# Reading a Nanobody Interface on a BON Domain

## The target and its site

The target is a BON domain-containing protein from the Rhizobium/Agrobacterium group, and the chain shown may be just one domain of it. BON domains are small bacterial domains, often linked to binding at membranes.

Target sequence: MLGFPAFTGHDEPGRQGHSDAATRASVESALHAAADIEAGEITVSISGSYVILEGFVRRRADVERAIEIAEGVVGRGYVRGRLLRR

The binder is a nanobody, a single antibody domain that reaches its target mainly through three loops, CDR1, CDR2 and CDR3. Residues are numbered sequentially along each chain shown.

Starting binder sequence: QVQLVESGGGLVQAGGSLRLSCAASGLTFSDYILGWFRQAPGKEREFVAAILTNGITFYADSVKGRFTISRDNSKNTQYLQMNSLKPEDTAVYYCAARPAYYGGGGSMRIYWGQGTQVTVSS

The predicted pose of the binder on its target:
């Protein structure tokens, strides 16, 4: 991973001002960079003030871990998980 | 005025260790995602390590197992412990801070330090 996208939203003029897209990208990147979960079936979306995690994980611990990682990016209380085990 | 100041760089032989520090003023690190990047001459700046507001860490593959990022929010400082250094780790190292707040609008401004030189001789 050459760049950590959680540091996206840099000073590039044509990309400023769309914080939802940058926030989603930061959370997606953190989830995919985490070595202890498989994030390929997790969808990240923004709803109002919240980041929503939807989709599937293999273990119950992965549900909790995905939420914890996302909260590390956007802040405690700003993530809602809708993940299912399969 | 936000200021990030790196320290701890220098010249070290291969296999050696250094600890970089980055102290902040004008912002409170506890609300920030923190990181380290590096840039060797003639190369693009590359990611080294990041630490989230809750302590979760990420590393570039080239440094994993050798470098450790940490934060001490009470001192408004972050650290990069670099062990088993190699000549290819030679670069200017920059600390970085990005707001962790979810924002429905506004800029995701990243603050950068001035950089500290690390030189690893063979």
């Amino acid at each position: 991973m050459l760049g950590f996208p959680a540091f996206t939203g840099h000073d590039e003029p044509g990309r400023q001002g769309h914080s939802d897209a940058a926030t989603r990208a930061s959370v997606e990147s953190a989830l995919h960079a985490a070595a202890d979960i498989e994030a390929g079936e997790i969808t990240v979306s923004i709803s109002g003030s919240y980041v929503i995690l939807e989709g599937f994980v293999r273990r119950r611990a992965d549900v909790e871990r995905a939420i914890e990682i996302a909260e590390g990016v956007v802040g405690r209380g700003y993530v809602r998980g809708r993940l299912l085990r399969r | 005025q936000v200021q990030l100041v790196e320290s701890g760089g220098g010249l070290v032989q291969a296999g050696g260790s250094l600890r970089l520090s980055c102290a902040a003023s004008g912002l409170t690190f506890s609300d920030y995602i923190l990181g380290w990047f590096r840039q060797a001459p003639g190369k693009e700046r590359e990611f080294v390590a990041a630490i989230l507001t809750n302590g979760i860490t990420f590393y570039a593959d080239s440094v994993k197992g050798r470098f450790t990022i940490s934060r001490d929010n009470s001192k408004n400082t972050q650290y990069l412990q670099m062990n088993s250094l190699k000549p290819e780790d030679t670069a200017v190292y920059y600390c970085a801070a990005r707001p962790a707040y979810y924002g429905g609008g506004g800029s995701m401004r990243i603050y950068w330090g001035q950089g500290t030189q690390v030189t690893v001789s063979s």

The site mixes greasy helix surface with exposed backbone. Target F7 sits at its center, touched by binder residues I33, F37, A96, R98 and I110. CDR2 runs alongside: L52 lies against target G72 and V73, T53 hydrogen-bonds with G72, the N54 side chain bonds to the backbone of E68, I56 covers R65, E68 and I69, and F58 fills a patch made by F4, A30, A33 and A34. At the far end, Y102 in CDR3 reaches D20, V74 and Y78.

Structures and verdicts alike are computed, with binding judged from modelled interfaces and nothing measured in a laboratory. In each question below, "the template" is the best design so far.

## The CDR3 tip and the CDR2 edge

Does a mutant carrying Y101R, S107E and M108F in CDR3 hold the target more firmly than the template does?

Yes, more firmly, by prediction, and all three mutations enter the template. Y101 only grazes target V74, whereas R101 lies against H18, T23 and V74, forms a salt bridge with D20 and hydrogen-bonds to T23. F108 settles on G17 and H18, where M108 made only light contact with G9, S19 and T23. E107 adds little more than a brush with Q16. The positive charge facing acidic D20 plausibly helps, but the three mutations are not separated.

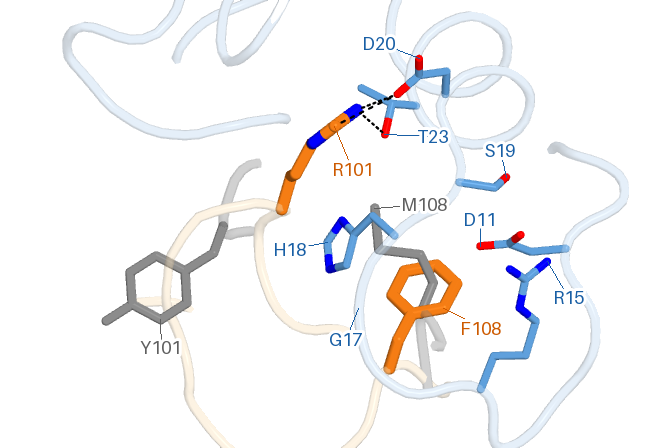
Y101R and M108F near target residues D11, H18, D20 and T23, with the old side chain gray, the new one orange and the target's residues blue. Here and below, any dashes link polar atoms that lie close in one sampled model; the text goes by what most predictions agree on, which may be fewer bonds.

Now combine I56R and F58Y in CDR2 with E107W in CDR3: better binder, worse binder or equivalent?

A far worse binder, according to the prediction, so the template stays. In the template, I56 covers target R65, E68 and I69, while F58 rests on A30, A33 and A34. The mutant has no reliable modelled placement, so its new contacts cannot be read. Putting a charged arginine where a greasy isoleucine met I69 is a likely cost, though any of the three could contribute.

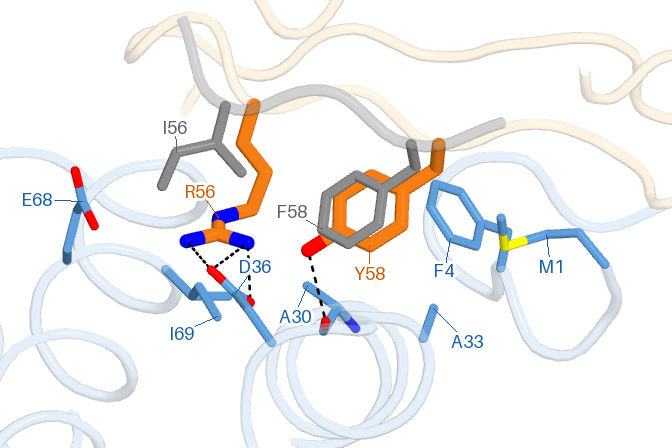
I56R and F58Y beside target residues F4, A30, A33, E68 and I69.

Take L34P in CDR1, F58Y in CDR2 and I110F in CDR3. Does this mutant retain, exceed or fall short of the template's binding?

It is predicted to fall far short, and the template is unchanged. Yet many contacts survive. Y58 still covers target A30 and A33, and its side chain gains a hydrogen bond to the backbone of A30. F110 keeps F7 and adds T8, which F37 now touches too. The binder shifts, and I56 loses R65 while R101 loses V74. Residue 34 touches nothing steadily before or after, but rigid proline may disturb the loop around it. The contacts alone do not explain so large a drop.

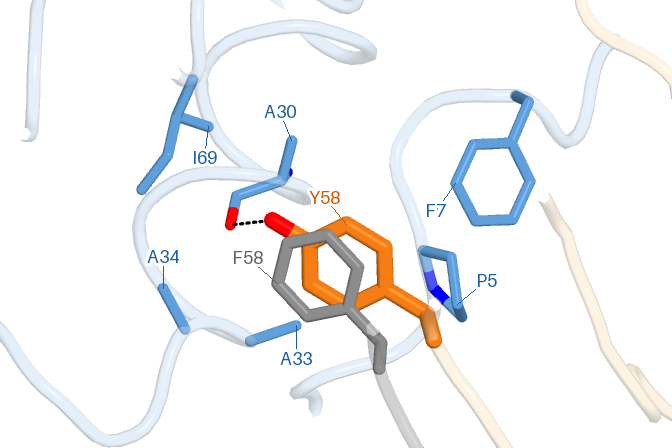
F58Y beside target residues F7, A30, A33, A34 and I69.

## CDR2 position 52, facing G72 and V73

Is the target bound more firmly when L52S in CDR2 is paired with R101N in CDR3?

No, far less firmly, the model predicts, and neither mutation is kept. L52 is a greasy contact for target G72 and V73, and R101 has its salt bridge with D20. No dependable pose emerges for the pair. Serine is small and polar, asparagine uncharged, so each probably gives up something the template uses; their shares remain unknown.

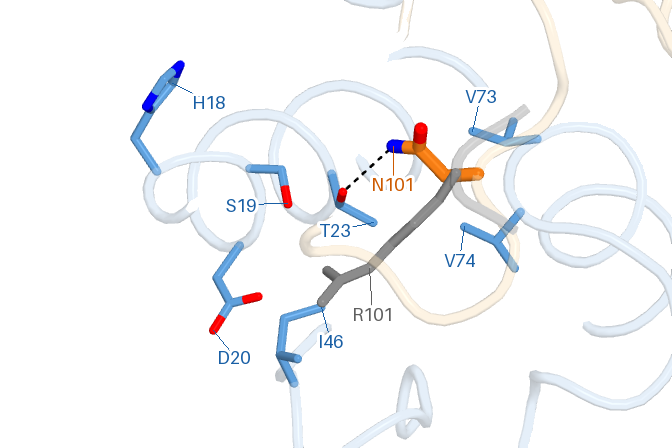
R101N near target residues H18, D20, T23 and V74.

What about L52H together with Y102N in CDR3: better, worse or equivalent?

Much worse, on the computed ranking, so the template holds. This time L52 is lost along with Y102, which lies on target S49, V74 and Y78 and hydrogen-bonds to the backbones of S49 and V74. The mutant's placement is too uncertain to interpret. Histidine is more polar than leucine and probably suits the surface at V73 less well, but the effect of Y102N is not isolated.

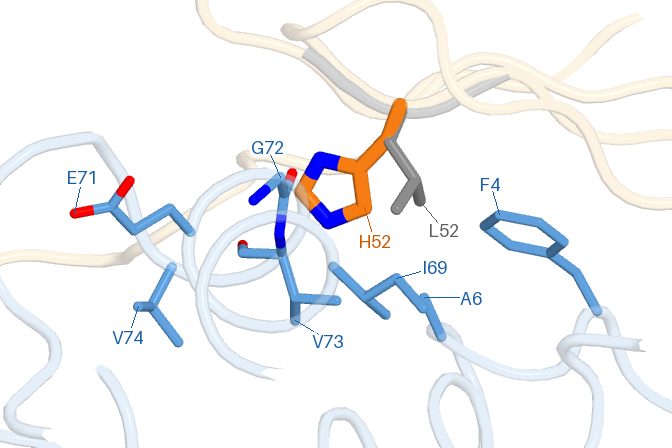
L52H, laid onto the earlier design's pose, beside target residues I69, G72, V73 and V74.

L52M changes that CDR2 residue alone, and keeps it greasy. Does the mutant retain, exceed or fall short of the template's binding?

It falls far short in the prediction, and leucine remains in the template. Here one mutation carries the whole effect: the contact with target G72 and V73 can no longer be placed with confidence. Methionine is greasy too, so greasiness alone seems insufficient. Its longer, unbranched side chain may simply fit this spot less well.

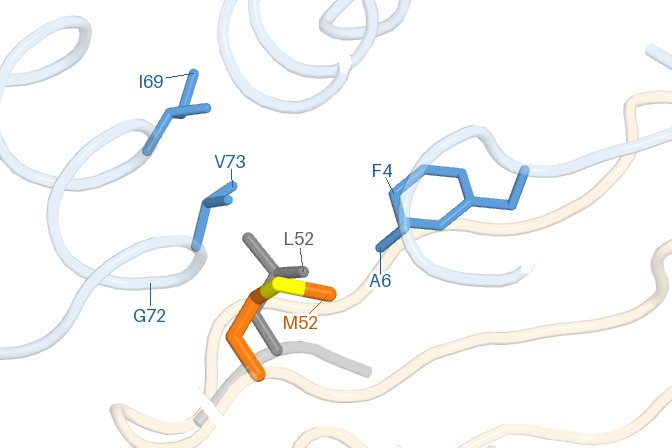
L52M beside target residues F4, I69, G72 and V73.

## Along the CDR3 loop

Would A100G, a single mutation in CDR3, bind the target more firmly than the template?

No, just as firmly, by prediction, and the template keeps its alanine. A100 rests on target V74; G100 merely skims V73 and V74. The pose adjusts, with R101 gaining Y78 and I56 letting go of R65. Alanine and glycine differ by only one small methyl group, so there is probably little to lose.

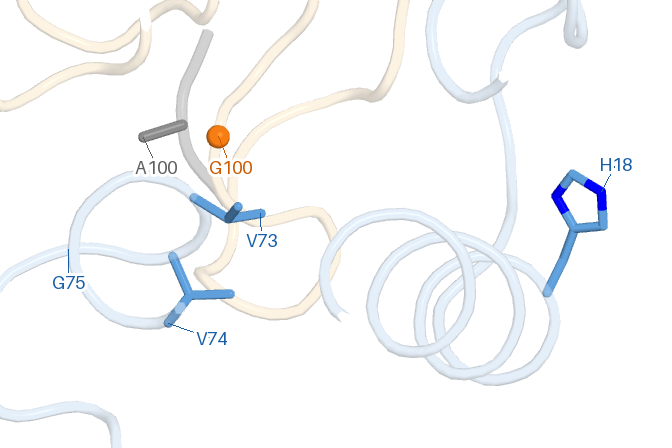
A100G near target residues H18, V73, V74 and G75.

Evaluate N54D in CDR2 combined with Y102F and G106N in CDR3: better binder, worse binder or equivalent?

This is a far worse binder in the computed ranking, and the template stands. The N54 side chain bonds to the backbone of target E68, Y102 touches S49, V74 and Y78, and G106 has no steady contact. None of the replacements can be placed reliably. Aspartate brings a negative charge close to acidic E68, a plausible penalty, but the mutant does not show which mutation matters most.

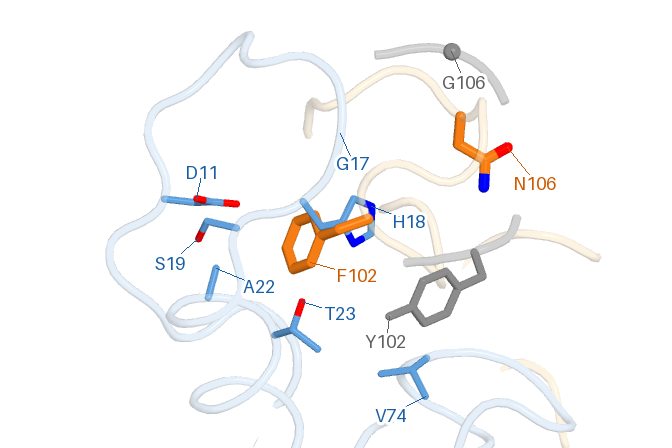
Y102F and G106N, laid onto the earlier design's pose, near target residues H18, S19, T23 and V74.

Next, F29I in CDR1 joins P99A and Y102P in CDR3. Is the template's binding retained, exceeded or missed?

The mutant is predicted to fall short, plainly but not drastically, so nothing carries forward. P102 gives up tyrosine's contacts and only skims target T23. I110 gains H10, while I56 loses R65. Positions 29 and 99 have no steady contact before or after. Replacing P99 with alanine loosens a rigid point in the loop, which may cost something, but the contacts do not settle the cause.

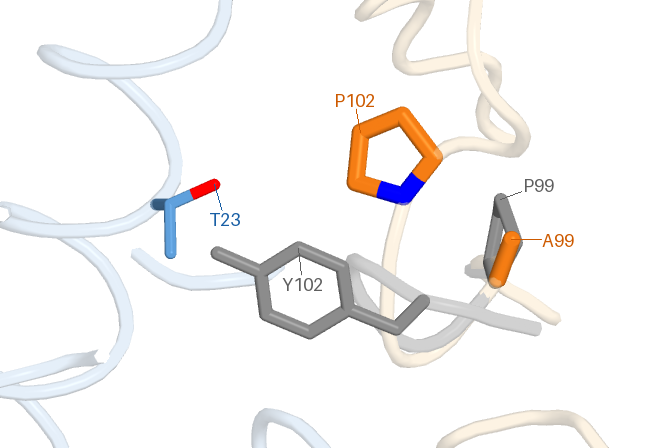
P99A and Y102P near target residue T23, with the old binder laid onto the new pose.

R101K, Y102L and F108L alter three CDR3 residues at once. Do they leave the target bound more firmly?

No, about as firmly, the prediction says, and the template is kept. K101 loses the salt bridge with target D20 and just grazes V74. L102 lies on Y78 alone, while L108 moves from G17 and H18 to S19, A22 and T23. I56 also drops R65. Lysine preserves the positive charge and leucine stays greasy at 108, which may be why so much rearrangement costs so little.

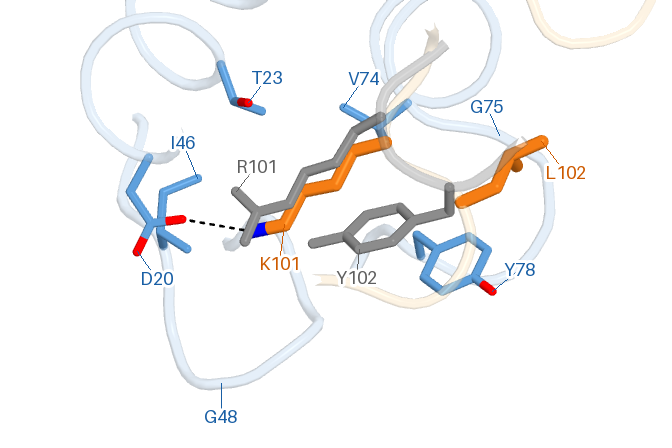
R101K and Y102L near target residues D20, T23, V74 and Y78.

## CDR2 against E68, I69 and G72

I56E is a single CDR2 mutation. Does it make a better binder, a worse one or an equivalent?

A far worse one, by computation, and the template keeps isoleucine. I56 covers target R65, E68 and I69, and with glutamate no trustworthy pose remains. A charged side chain is probably a poor replacement for a greasy one against I69. Since nothing else changes, the predicted loss belongs to this mutation.

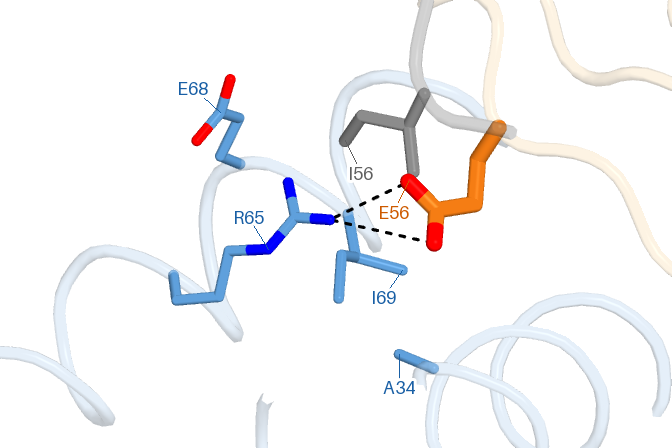
I56E beside target residues A34, R65, E68 and I69.

Consider L52K, T53R and N54R, three neighbors in CDR2. Does the mutant retain, exceed or fall short of the template's binding?

It is expected to fall far short, leaving the template as it was. The template lays L52 on target G72 and V73, bonds T53 to G72 through both backbone and side chain, and ties the N54 side chain to the backbone of E68. The mutant yields no reliable pose. Three long, positively charged side chains probably crowd a close-fitting stretch, though their separate effects are unknown.

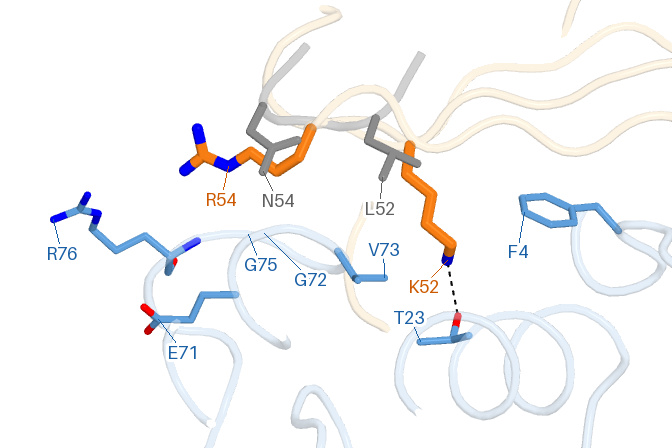
L52K and N54R near target residues E71, G72, V73 and R76.

## CDR3 positions 102 and 107

With D31N in CDR1 and Y102L in CDR3, is the target held more firmly than by the template?

No, the predicted hold is about the same, and neither mutation is adopted. Residue 31 has no steady contact before or after, and L102 loses all of tyrosine's contacts with target S49, V74 and Y78. E107 gains P13, while I56 gives up R65. Tyrosine's contacts therefore seem to add little overall.

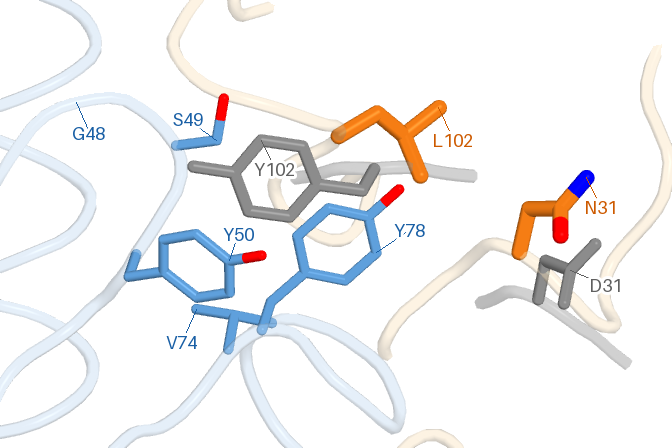
D31N and Y102L near target residues S49, Y50, V74 and Y78.

E107H is tested alone in CDR3: better binder, worse binder or equivalent?

Equivalent, by prediction, so glutamate stays in the template. E107 just touches target Q16, and H107 just touches G14. Swapping one slight contact for another probably matters little, despite the change in charge.

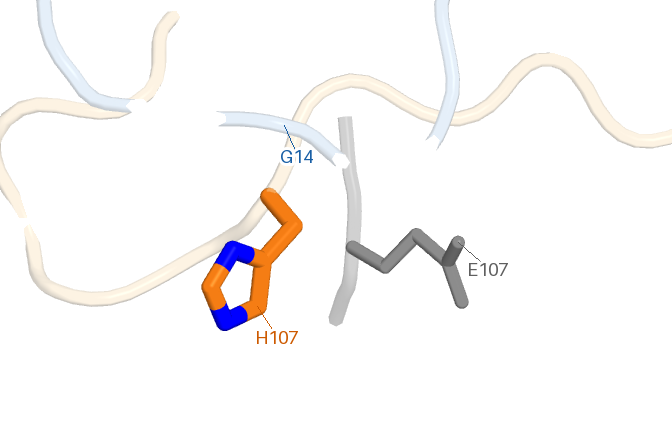
E107H near target residue G14, with the old binder laid onto the new pose.

Y102P is now tried by itself. Does it retain, exceed or fall short of the template's binding?

It exceeds it, the model predicts, and P102 joins the template. Tyrosine's contacts with target S49, V74 and Y78 give way to a smaller one with S19, while R101 gains Y78. Proline's rigidity may help hold the loop in a suitable shape. The same mutation accompanied a predicted loss alongside F29I and P99A, so its benefit appears to depend on its partners.

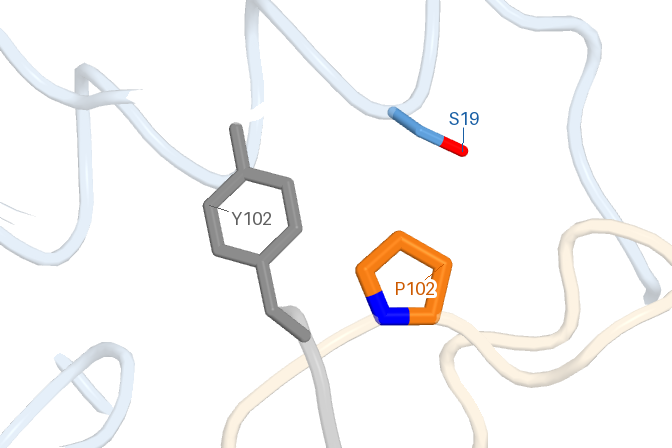
Y102P near target residue S19, with the old binder laid onto the new pose.

## Position 56 and its CDR3 partners

Suppose I56L in CDR2 is joined by A96M and P102Y in CDR3. Is the target bound more firmly?

No, far less firmly, on the prediction, and the template is retained. There, I56 lies on target E68 and I69, A96 on F7, and P102 on S19. No replacement has a dependable position. Methionine is much bulkier than alanine and may crowd F7, but leucine and the returning tyrosine could also contribute.

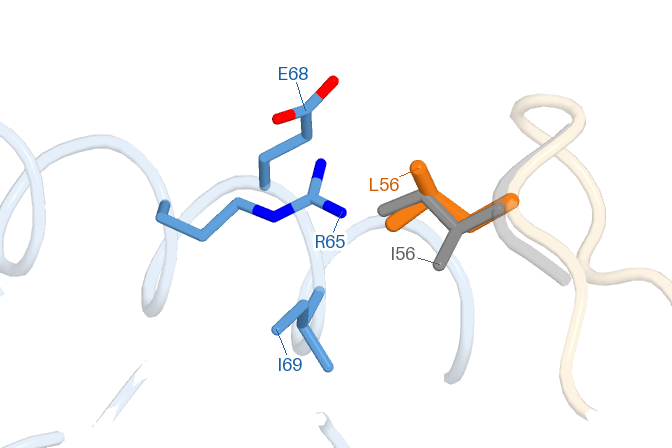
I56L beside target residues R65, E68 and I69.

I56L returns, this time with G105K in CDR3. Better, worse or equivalent?

Far worse, as computed, so neither mutation stays. L56 still covers target E68 and I69, as isoleucine does. K105 merely loses G105's faint touch on P13 and G14. These contacts do not account for such a large loss, and the two mutations are not separated.

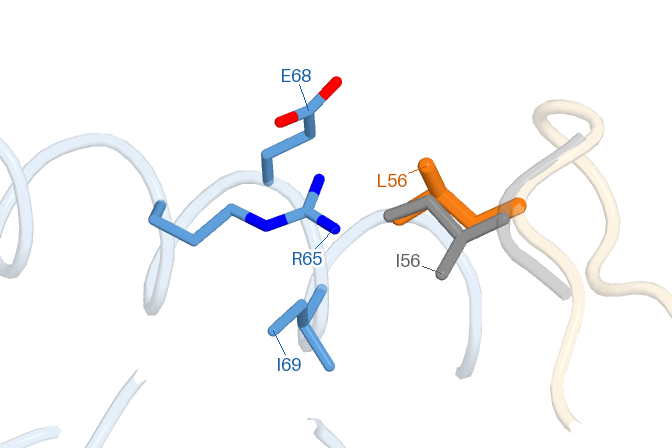
I56L beside target residues R65, E68 and I69, from the mutant that also carries G105K.

## The CDR3 tip and the F7 center

R101Y is a single mutation at the CDR3 tip. Does it retain, exceed or fall short of the template's binding?

It is predicted to fall short, and arginine stays. In this template R101 lies on target V74 and Y78 and hydrogen-bonds to Y78; Y101 moves to H18. There are gains nearby: P102 reaches Y78, G103 pairs backbone to backbone with S49, and G104's backbone bonds to D20. They do not make up the difference. Losing a positive charge near acidic D20 is a plausible reason.

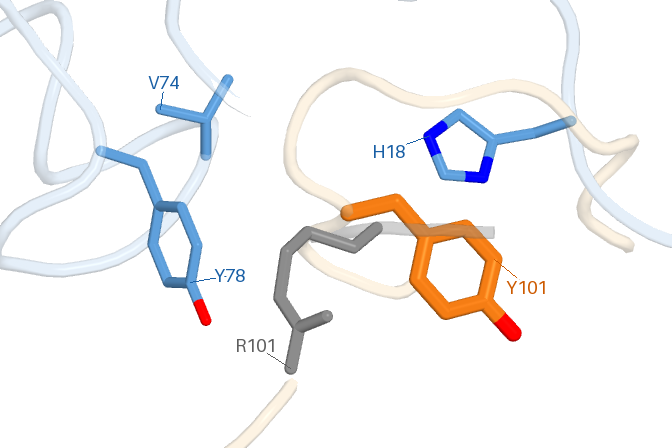
R101Y near target residues H18, V74 and Y78.

Finally, I33L in CDR1 is paired with R109T in CDR3. Does the target end up more firmly bound?

Yes, more firmly, by prediction, and both mutations enter the template. L33 keeps isoleucine's contacts with target F7 and V73, and residue 109 has no steady contact either way. The gains lie elsewhere: the R98 side chain bonds to the backbone of F7, and G106 pairs backbone to backbone with S19. A slight resettling of the loops might explain this, but the contacts do not say which mutation drives it.

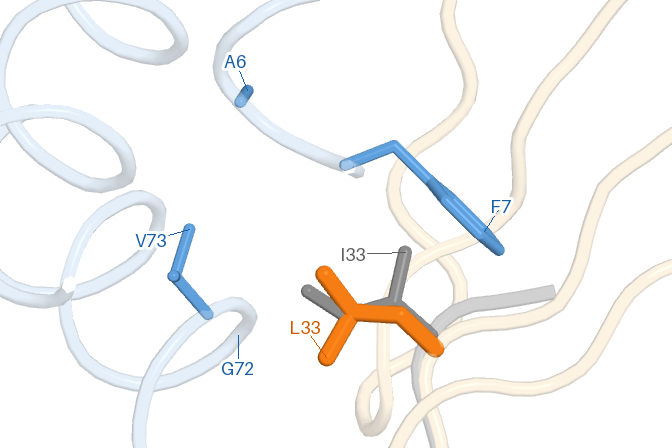
I33L beside target residues A6, F7, G72 and V73.

## The finished interface

The last template is the overall best, with a confident modelled interface and far stronger predicted binding than the start. It carries I33L, Y101R, Y102P, S107E, M108F and R109T.

Final binder sequence: QVQLVESGGGLVQAGGSLRLSCAASGLTFSDYLLGWFRQAPGKEREFVAAILTNGITFYADSVKGRFTISRDNSKNTQYLQMNSLKPEDTAVYYCAARPARPGGGGEFTIYWGQGTQVTVSS

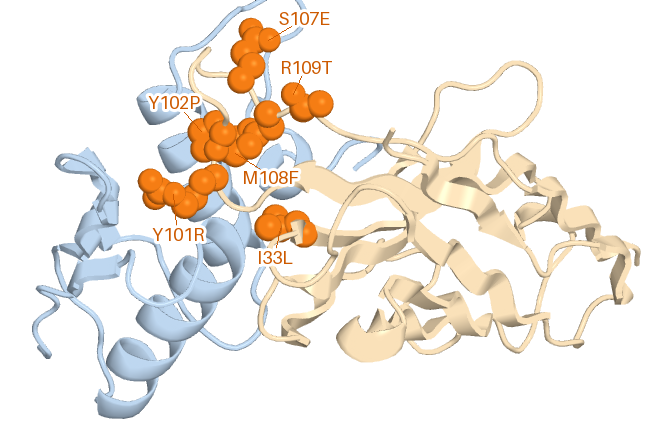
The whole final complex, with the target pale blue, the binder pale orange and the side chains that differ from the start shown as orange spheres.

## What this target wants from a binder

The predictions favor a greasy center around target F7, supplied by L33, F37, A96 and I110, with R98 adding hydrogen bonds. Isoleucine also serves at 33. Methionine at 96 is a risk, though it was tested only in company.

They favor leaving CDR2 largely alone. Position 52 wants leucine against G72 and V73: even methionine by itself is predicted to be far worse. Position 56 wants a greasy side chain against E68 and I69, and glutamate alone is heavily penalized. Leucine there is doubtful, having failed only alongside other mutations. T53 and N54 supply hydrogen bonds to the backbones of G72 and E68, and F58 fills the alanine patch; changes to these three also failed only in combinations, so caution is wiser than certainty.

CDR3 is more forgiving. Position 101 favors a positive charge, with arginine preferred to tyrosine and lysine tolerated in one combination. Position 102 does not need an aromatic ring: proline helps on its own, and leucine is tolerated. Position 100 accepts alanine or glycine, 107 accepts glutamate or histidine, and 108 can be greasy phenylalanine or, in combination, leucine.

Finally, counting contacts is not enough. I56 can lose R65 with no predicted penalty, while a mutant that keeps most of its contacts can still rank far worse.